# A nanobody against a Sinomicrobium collagen-like protein

The target is a collagen-like protein from Sinomicrobium, or possibly one domain of it. The nanobody (VHH) sits on a surface of strands and loops that mixes acidic, polar and aromatic side chains.

Target sequence: MKRILALLVVTSLAFVSCEGDQGPPGEDGLDGAIGTTYDFFVDFNESNGYSHTLLFADKGIEVFESDGVLVYRSSEYYEDPEGEIDIWKPLSQRVYFTNGDILEYDFEHTFGEVNIFLGGNIEDFGTLSDEYTQNQLFRIIVAPSDFINNANVNLNDYNSVVKELQSYKLNRQ

Starting nanobody: EVQLVESGGGLVQTGDSLRLSCAASGSTLPFFFMAWFRQAPGKQRELVARVSLSGRTYYADFAKVRFTISRDTAKQTVYLQMSSLRPEDTAVYYCAVRLDGEDYWGQGTQVTVSS

The predicted pose of the binder on its target:
Amino acid sequence: MKRILALLVVTSLAFVSCEGDQGPPGEDGLDGAIGTTYDFFVDFNESNGYSHTLLFADKGIEVFESDGVLVYRSSEYYEDPEGEIDIWKPLSQRVYFTNGDILEYDFEHTFGEVNIFLGGNIEDFGTLSDEYTQNQLFRIIVAPSDFINNANVNLNDYNSVVKELQSYKLNRQ
Amino acid sequence: EVQLVESGGGLVQTGDSLRLSCAASGSTLPFFFMAWFRQAPGKQRELVARVSLSGRTYYADFAKVRFTISRDTAKQTVYLQMSSLRPEDTAVYYCAVRLDGEDYWGQGTQVTVSS
């Protein structure tokens, strides 16, 4: 199964997550970047240093200094009548191999960019099969730093994060 | 425009050490990706080591014990300390940096290790 359809839908996400009769007139757009998601594929190769950088401005993503960035990776999906539903797990993400190797997917960000890169204890990433390095699907979520740092938010549960972030937006009074 | 100037290459004997330097100019923003690659005659260019903005490193297998990558973000400079050099380390060494999603490459510095 291909994940191309999920990537092709990403460019319209800014208003999809905020659509509906929520909030009073005139407040739509005041919280524009909060809850914004962006999906993209990465190939990790020796030639790119097993690292990928995404520039927020090139993707129309607004990130303020009071915001942070969450990154999720999907390696699995399930099917429902409306299509394939990706299963999102947060970065830093580790894959454990039976020989004791650990592959890590990790990221760093500023307000302008995010860098996603491979880590762990693997001596040569070139020995990894393509299923771990090629066509890797990531999702970025922009959220306020105080939301991200809130100990009551379980960042490991993607669906809970999306729900809590929506509640956060509604309760910013 | 980003420009990269490598230095520190040369002719040395087996067992010697060298320190390569690469100074980046043309940006006041930090580089997320700073790296060293090498290319021996007749071979494909290969990664030697890279370092992230926060100092997370990766080394190719041949470099893991004998080479150390480091960076000075304030000077926009990346270094490669090479020790216990061997004839198979003979190559042109290139630095690379990434800015605004684009990779930039230096002109290269020759390292030659004689028997």

Numbering runs sequentially along each chain, without an antibody scheme. Mutations are always in the nanobody, and target residues are marked as such. Every structure and change in binding here is a computer prediction, untested at the bench.

## CDR1 and its neighbouring loops

Step 1 is F32→Y/F33→D in CDR1. F32 lies against target E108, H109, T110, E113 and N115, and F33 against target G49 and S51. Predicted affinity decreases sharply, and no reliable pose emerges. Adding a carboxylate to an interface rich in acids may be costly.

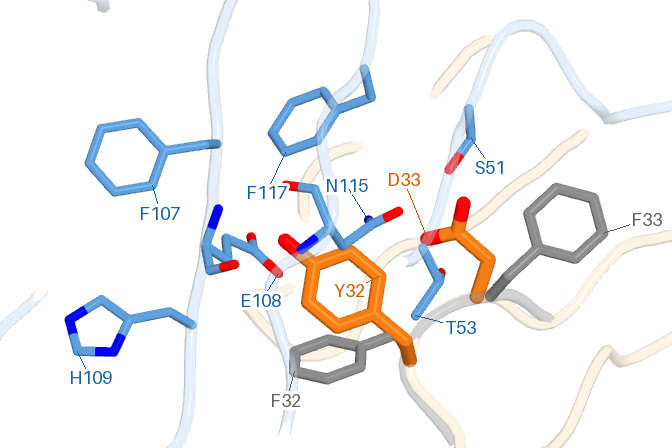
F32→Y/F33→D near target S51, E108, H109 and N115, with old side chains gray, new ones orange and target residues blue. Here and below, any dashes link polar atoms that lie close in one sampled model; a bond that most other predictions lack is treated as absent in the text.

Step 2 pairs F33→D with S54→K. Besides F33 on target G49 and S51, this involves CDR2's S54, which hydrogen-bonds to target E108 through both backbone and side chain. The result is a large decrease in predicted affinity, with no trustworthy placement. D33 is common to both losses, though never tested alone.

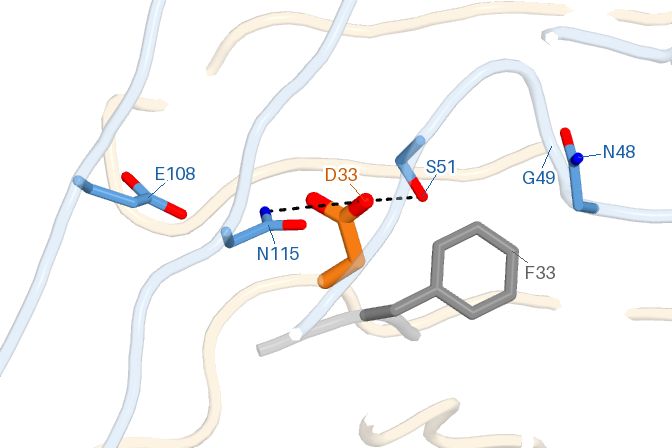
F33→D beside target N48, G49 and S51.

In step 3, L53→V/D100→N, L53 has a backbone hydrogen bond to target E108, and CDR3's D100 sits near the like-charged target E113. Predicted affinity decreases. Removing that repulsion might be expected to help, and the uncertain pose offers no explanation.

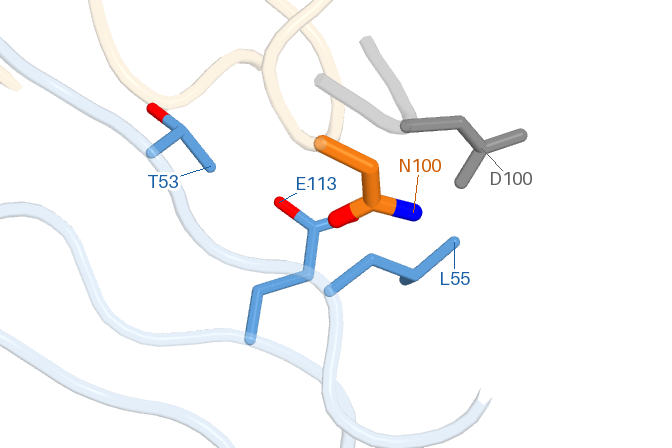
D100→N with target T53, L55 and E113.

Step 4 combines F32→Q/F33→W/R56→G/G101→N. Alongside the two CDR1 rings, it replaces R56, which forms salt bridges with target E104 and D106 and rests on target F117, and G101, which grazes target T53. Predicted affinity decreases steeply, leaving the docking unresolved. Tryptophan may crowd position 33, but any of the four could contribute.

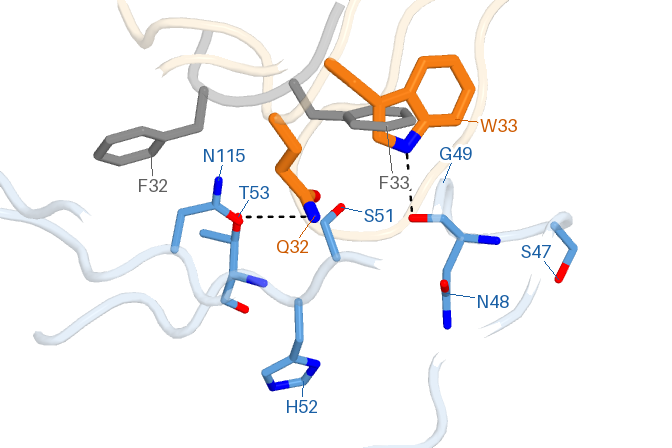
F32→Q/F33→W near target G49, S51, T53 and N115.

## CDR3 and target N48 to T53

Step 5 is F32→L/F33→L/R98→Q/L99→Y. The phenylalanines cover the target's E108–N115 stretch and its G49 and S51. R98 hydrogen-bonds to target N48 and S51 and leans on target T53, while L99 has no consistent partner. Predicted affinity increases greatly, making this the current lead.

L32 now packs against target H109, E113, V114 and N115, L33 against target S51, and Y99 against target E113. Q98 hydrogen-bonds to target N48, S51, T53 and N115. Smaller side chains may let the loops settle closer, and glutamine's amide can both donate and accept hydrogen bonds on this polar patch. The four mutations share the credit.

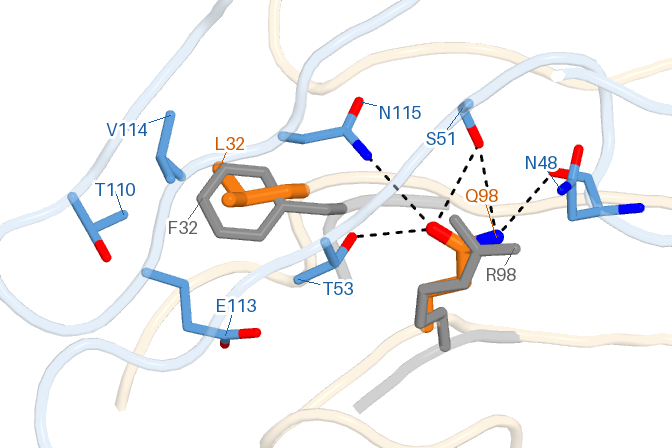
F32→L and R98→Q among target N48, S51, T53, E113 and N115.

Step 6 applies S52→V/L53→R/Y58→L/Q98→Y to the new lead. S52 and the L53 backbone hydrogen-bond to target E108. Y58 packs on target Y50 and F125 and bonds to the latter's backbone, and Q98 holds its polar network. A large decrease in predicted affinity follows. R53 keeps the backbone bond, but V52 and L58 only pack, and Y98 shifts to target S47 and N48. Losing the hydroxyl bonds at 52 and 58 is a plausible cause, as is the altered fit at 98.

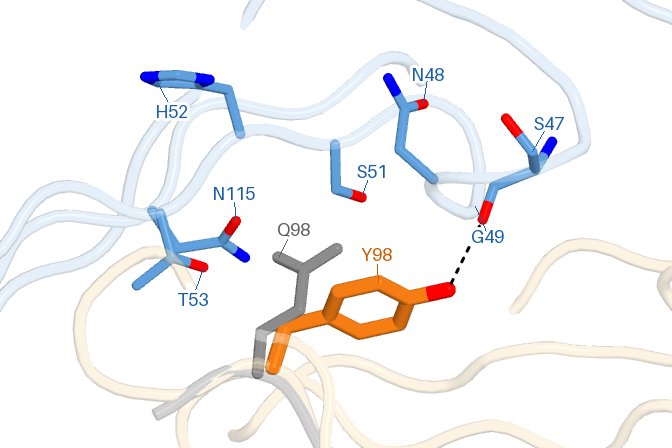
Q98→Y with target S47, N48, S51 and T53.

## CDR2 and the surrounding contacts

In step 7, R50→G/D100→N, R50 hydrogen-bonds to the backbone of target G49, Y50 and L118. D100 now rests on target L55, with a backbone bond to target E113. Predicted affinity decreases heavily, and the complex cannot be modelled with confidence. Glycine cannot bridge two target segments as arginine does, although N100 may also matter.

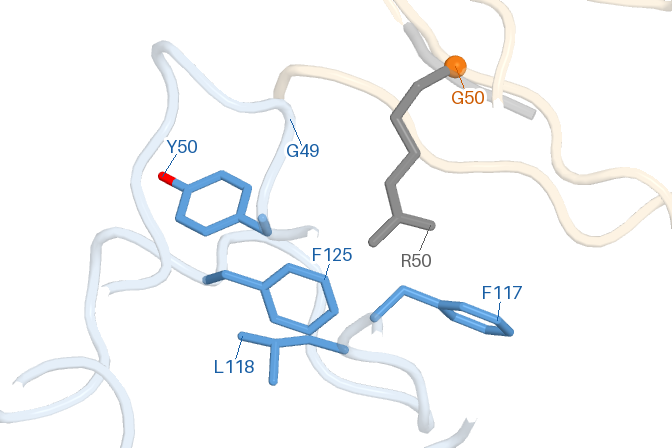
R50→G near target G49, Y50 and L118.

Step 8, L32→W/Q98→R, alters the leucine lying on target H109 and E113–N115 and the glutamine bonded to target N48, S51, T53 and N115. Predicted affinity decreases by a wide margin, without a dependable pose. Both replacements are larger, so crowding is a reasonable guess.

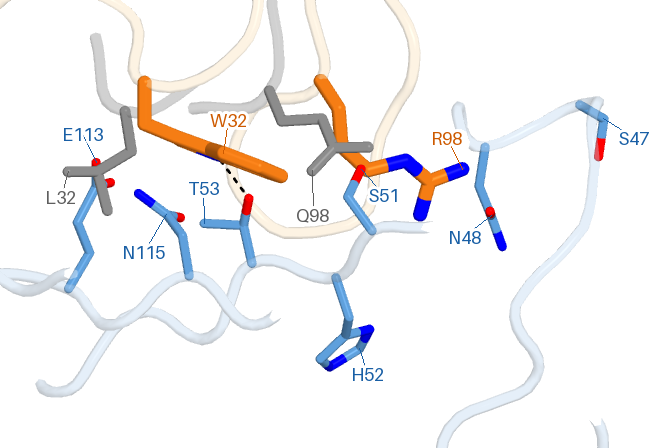
L32→W/Q98→R beside target S51, T53, E113 and N115.

Step 9 makes Y58→E/G101→Y. Y58 sits against target Y50 and F125, and G101 lightly brushes target T53 and L55. Here predicted affinity decreases strongly and the binding mode is unclear. Glutamate gives up aromatic packing and brings charge near target E123 and D124, while tyrosine may not fit at 101.

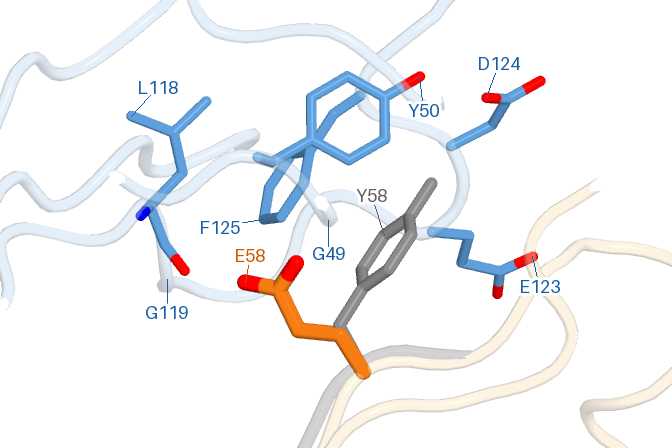
Y58→E with target Y50, E123, D124 and F125.

## Around target S51, L55 and E113

Step 10 is L33→S/Q98→H. L33 packs on target S51, one of Q98's hydrogen-bond partners. Predicted affinity is essentially unchanged, and the lead stands. S33 makes only glancing contact, and H98 packs on target N48 without the glutamine's bonds. A new L32 backbone bond to target E113 and Y99's move onto target T53 and L55 may compensate. Q98's network therefore seems replaceable.

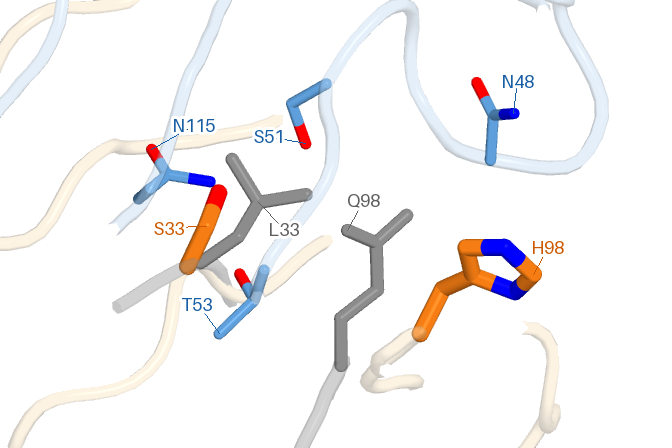
L33→S/Q98→H near target N48, S51, T53 and N115.

With step 11, L29→Q/D100→I, the residues replaced are L29, on target F111, and D100, on target L55 and E113. There is a large decrease in predicted affinity. I100 keeps the aspartate's contacts, while Q29 trades hydrophobic packing for a hydrogen bond to target T110. Elsewhere, L33 leaves target S51, and both L47 and R50 lose a contact with target Y50. The nanobody may sit less snugly, though the contacts do not show which mutation is responsible.

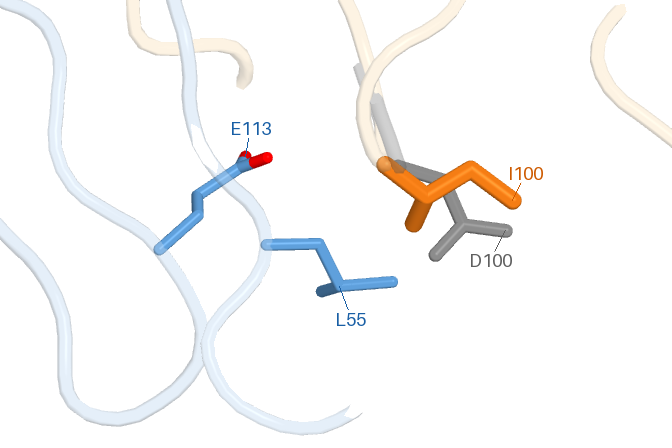
D100→I beside target L55 and E113.

Step 12 brings L33→P/Y99→D/D100→L/G101→S. L33 touches target S51, Y99 and D100 meet target E113, and D100 and G101 lie by target L55. Predicted affinity decreases severely, and no convincing pose is found. Proline could distort CDR1, and D99 could repel target E113.

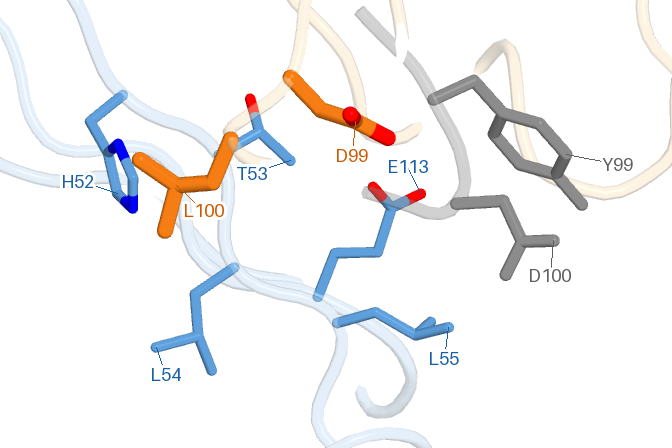
Y99→D/D100→L with target T53, L55 and E113.

## The strands carrying target E108 and N115

Step 13 is L32→S/D103→T. L32 packs on target H109 and E113–N115, while D103 has no lasting target contact. Predicted affinity increases, and this becomes the current lead. S32 hydrogen-bonds to target E113 through backbone and side chain and still touches target N115. Q98 gains a bond to the target S51 backbone but loses the one to target N115, and L29 and Y99 lose packing. A small hydroxyl plausibly suits the target glutamate. T103 stays out of contact, but removing its negative charge could also help.

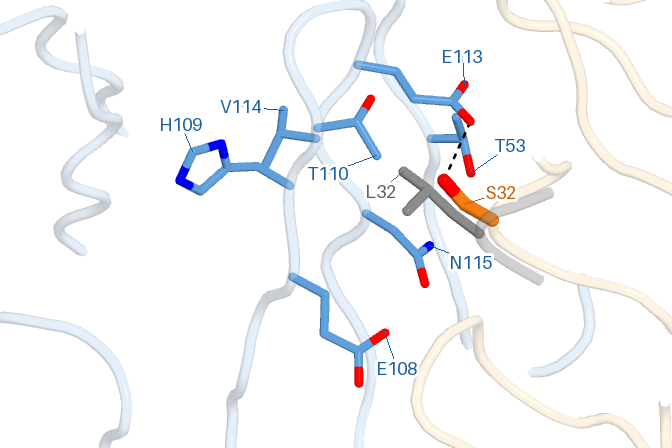
L32→S among target H109, E113, V114 and N115.

Step 14, S52→T/S54→Y, replaces two serines that hydrogen-bond to target E108. The pair increases predicted affinity and is carried forward as the current lead. T52 keeps its bond and adds packing on target F117. Y54 retains the backbone bond and lays its side chain against target E108. More contact surface, with the hydroxyl at 52 preserved, probably explains the gain.

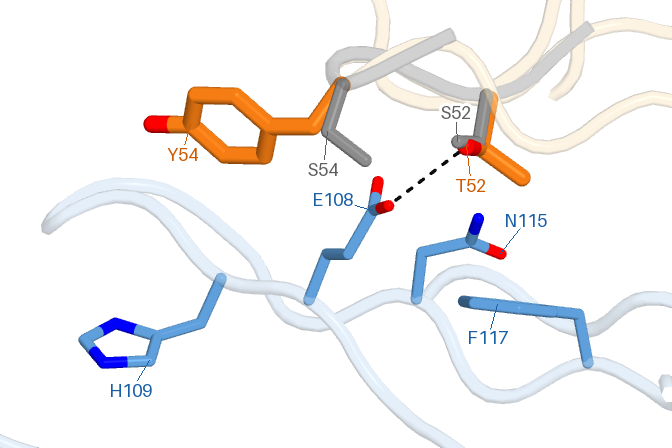
S52→T/S54→Y beside target E108 and F117.

Step 15 is L29→F/S32→L/Y54→S/R56→S. L29 skims target T110–G112, S32 bonds to target E113, Y54 covers target E108, and R56 pairs with target E104 and D106. Predicted affinity holds about level, so the lead is kept. F29 packs on target T110–G112, L32 and S54 recover their earlier contacts, and S56 touches target F117 without salt bridges. The added packing at 29 may offset the lost polar contacts, and the bridges appear dispensable in this combination.

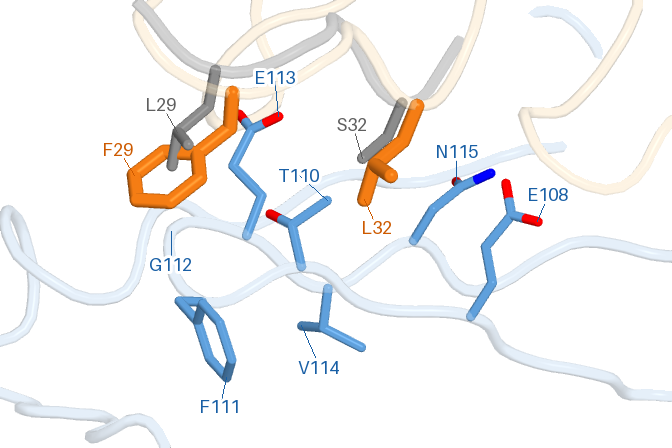
L29→F/S32→L near target T110, F111, G112 and E113.

## The whole interface

The best design comes from step 14 and carries F32→S/F33→L/S52→T/S54→Y/R98→Q/L99→Y/D103→T. Its predicted affinity is far above the starting nanobody's, and its interface is modelled with confidence.

Final nanobody: EVQLVESGGGLVQTGDSLRLSCAASGSTLPFSLMAWFRQAPGKQRELVARVTLYGRTYYADFAKVRFTISRDTAKQTVYLQMSSLRPEDTAVYYCAVQYDGETYWGQGTQVTVSS

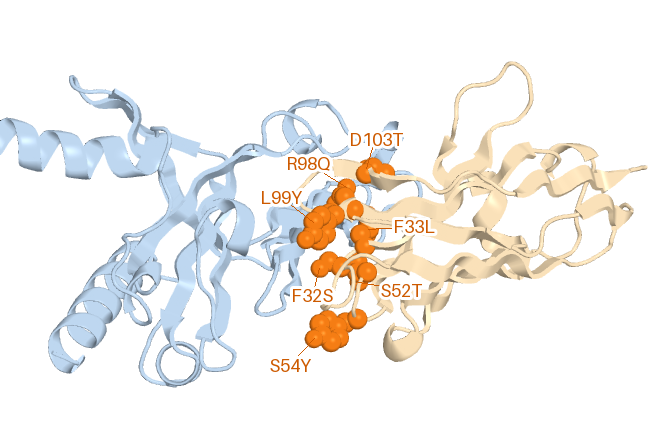
The final complex, with the target pale blue, the nanobody pale orange and side chains that differ from the start as orange spheres.

The predictions favor compact side chains in CDR1: serine or leucine at 32, facing target E113 and N115, and leucine or serine at 33, over target S51. In CDR2 they favor R50 bonding to the target backbone, a small hydroxyl residue at 52 for target E108, and tyrosine or serine at 54. Y58 covers target Y50 and F125, while R56's salt bridges can be traded away.

In CDR3, they favor glutamine at 98 along target N48–T53, with histidine tolerated, and Y99 on target L55. D100 ends up forming a salt bridge with target K59, and G101 bonds backbone to backbone with target T53. Every variant replacing either has lower predicted affinity.

Since mutations always come in groups, the warnings are inferences: avoid large rings at 32 and 33, new acids at 33, 58 or 99, and removal of the side-chain hydrogen bonds at 50, 52 and 58.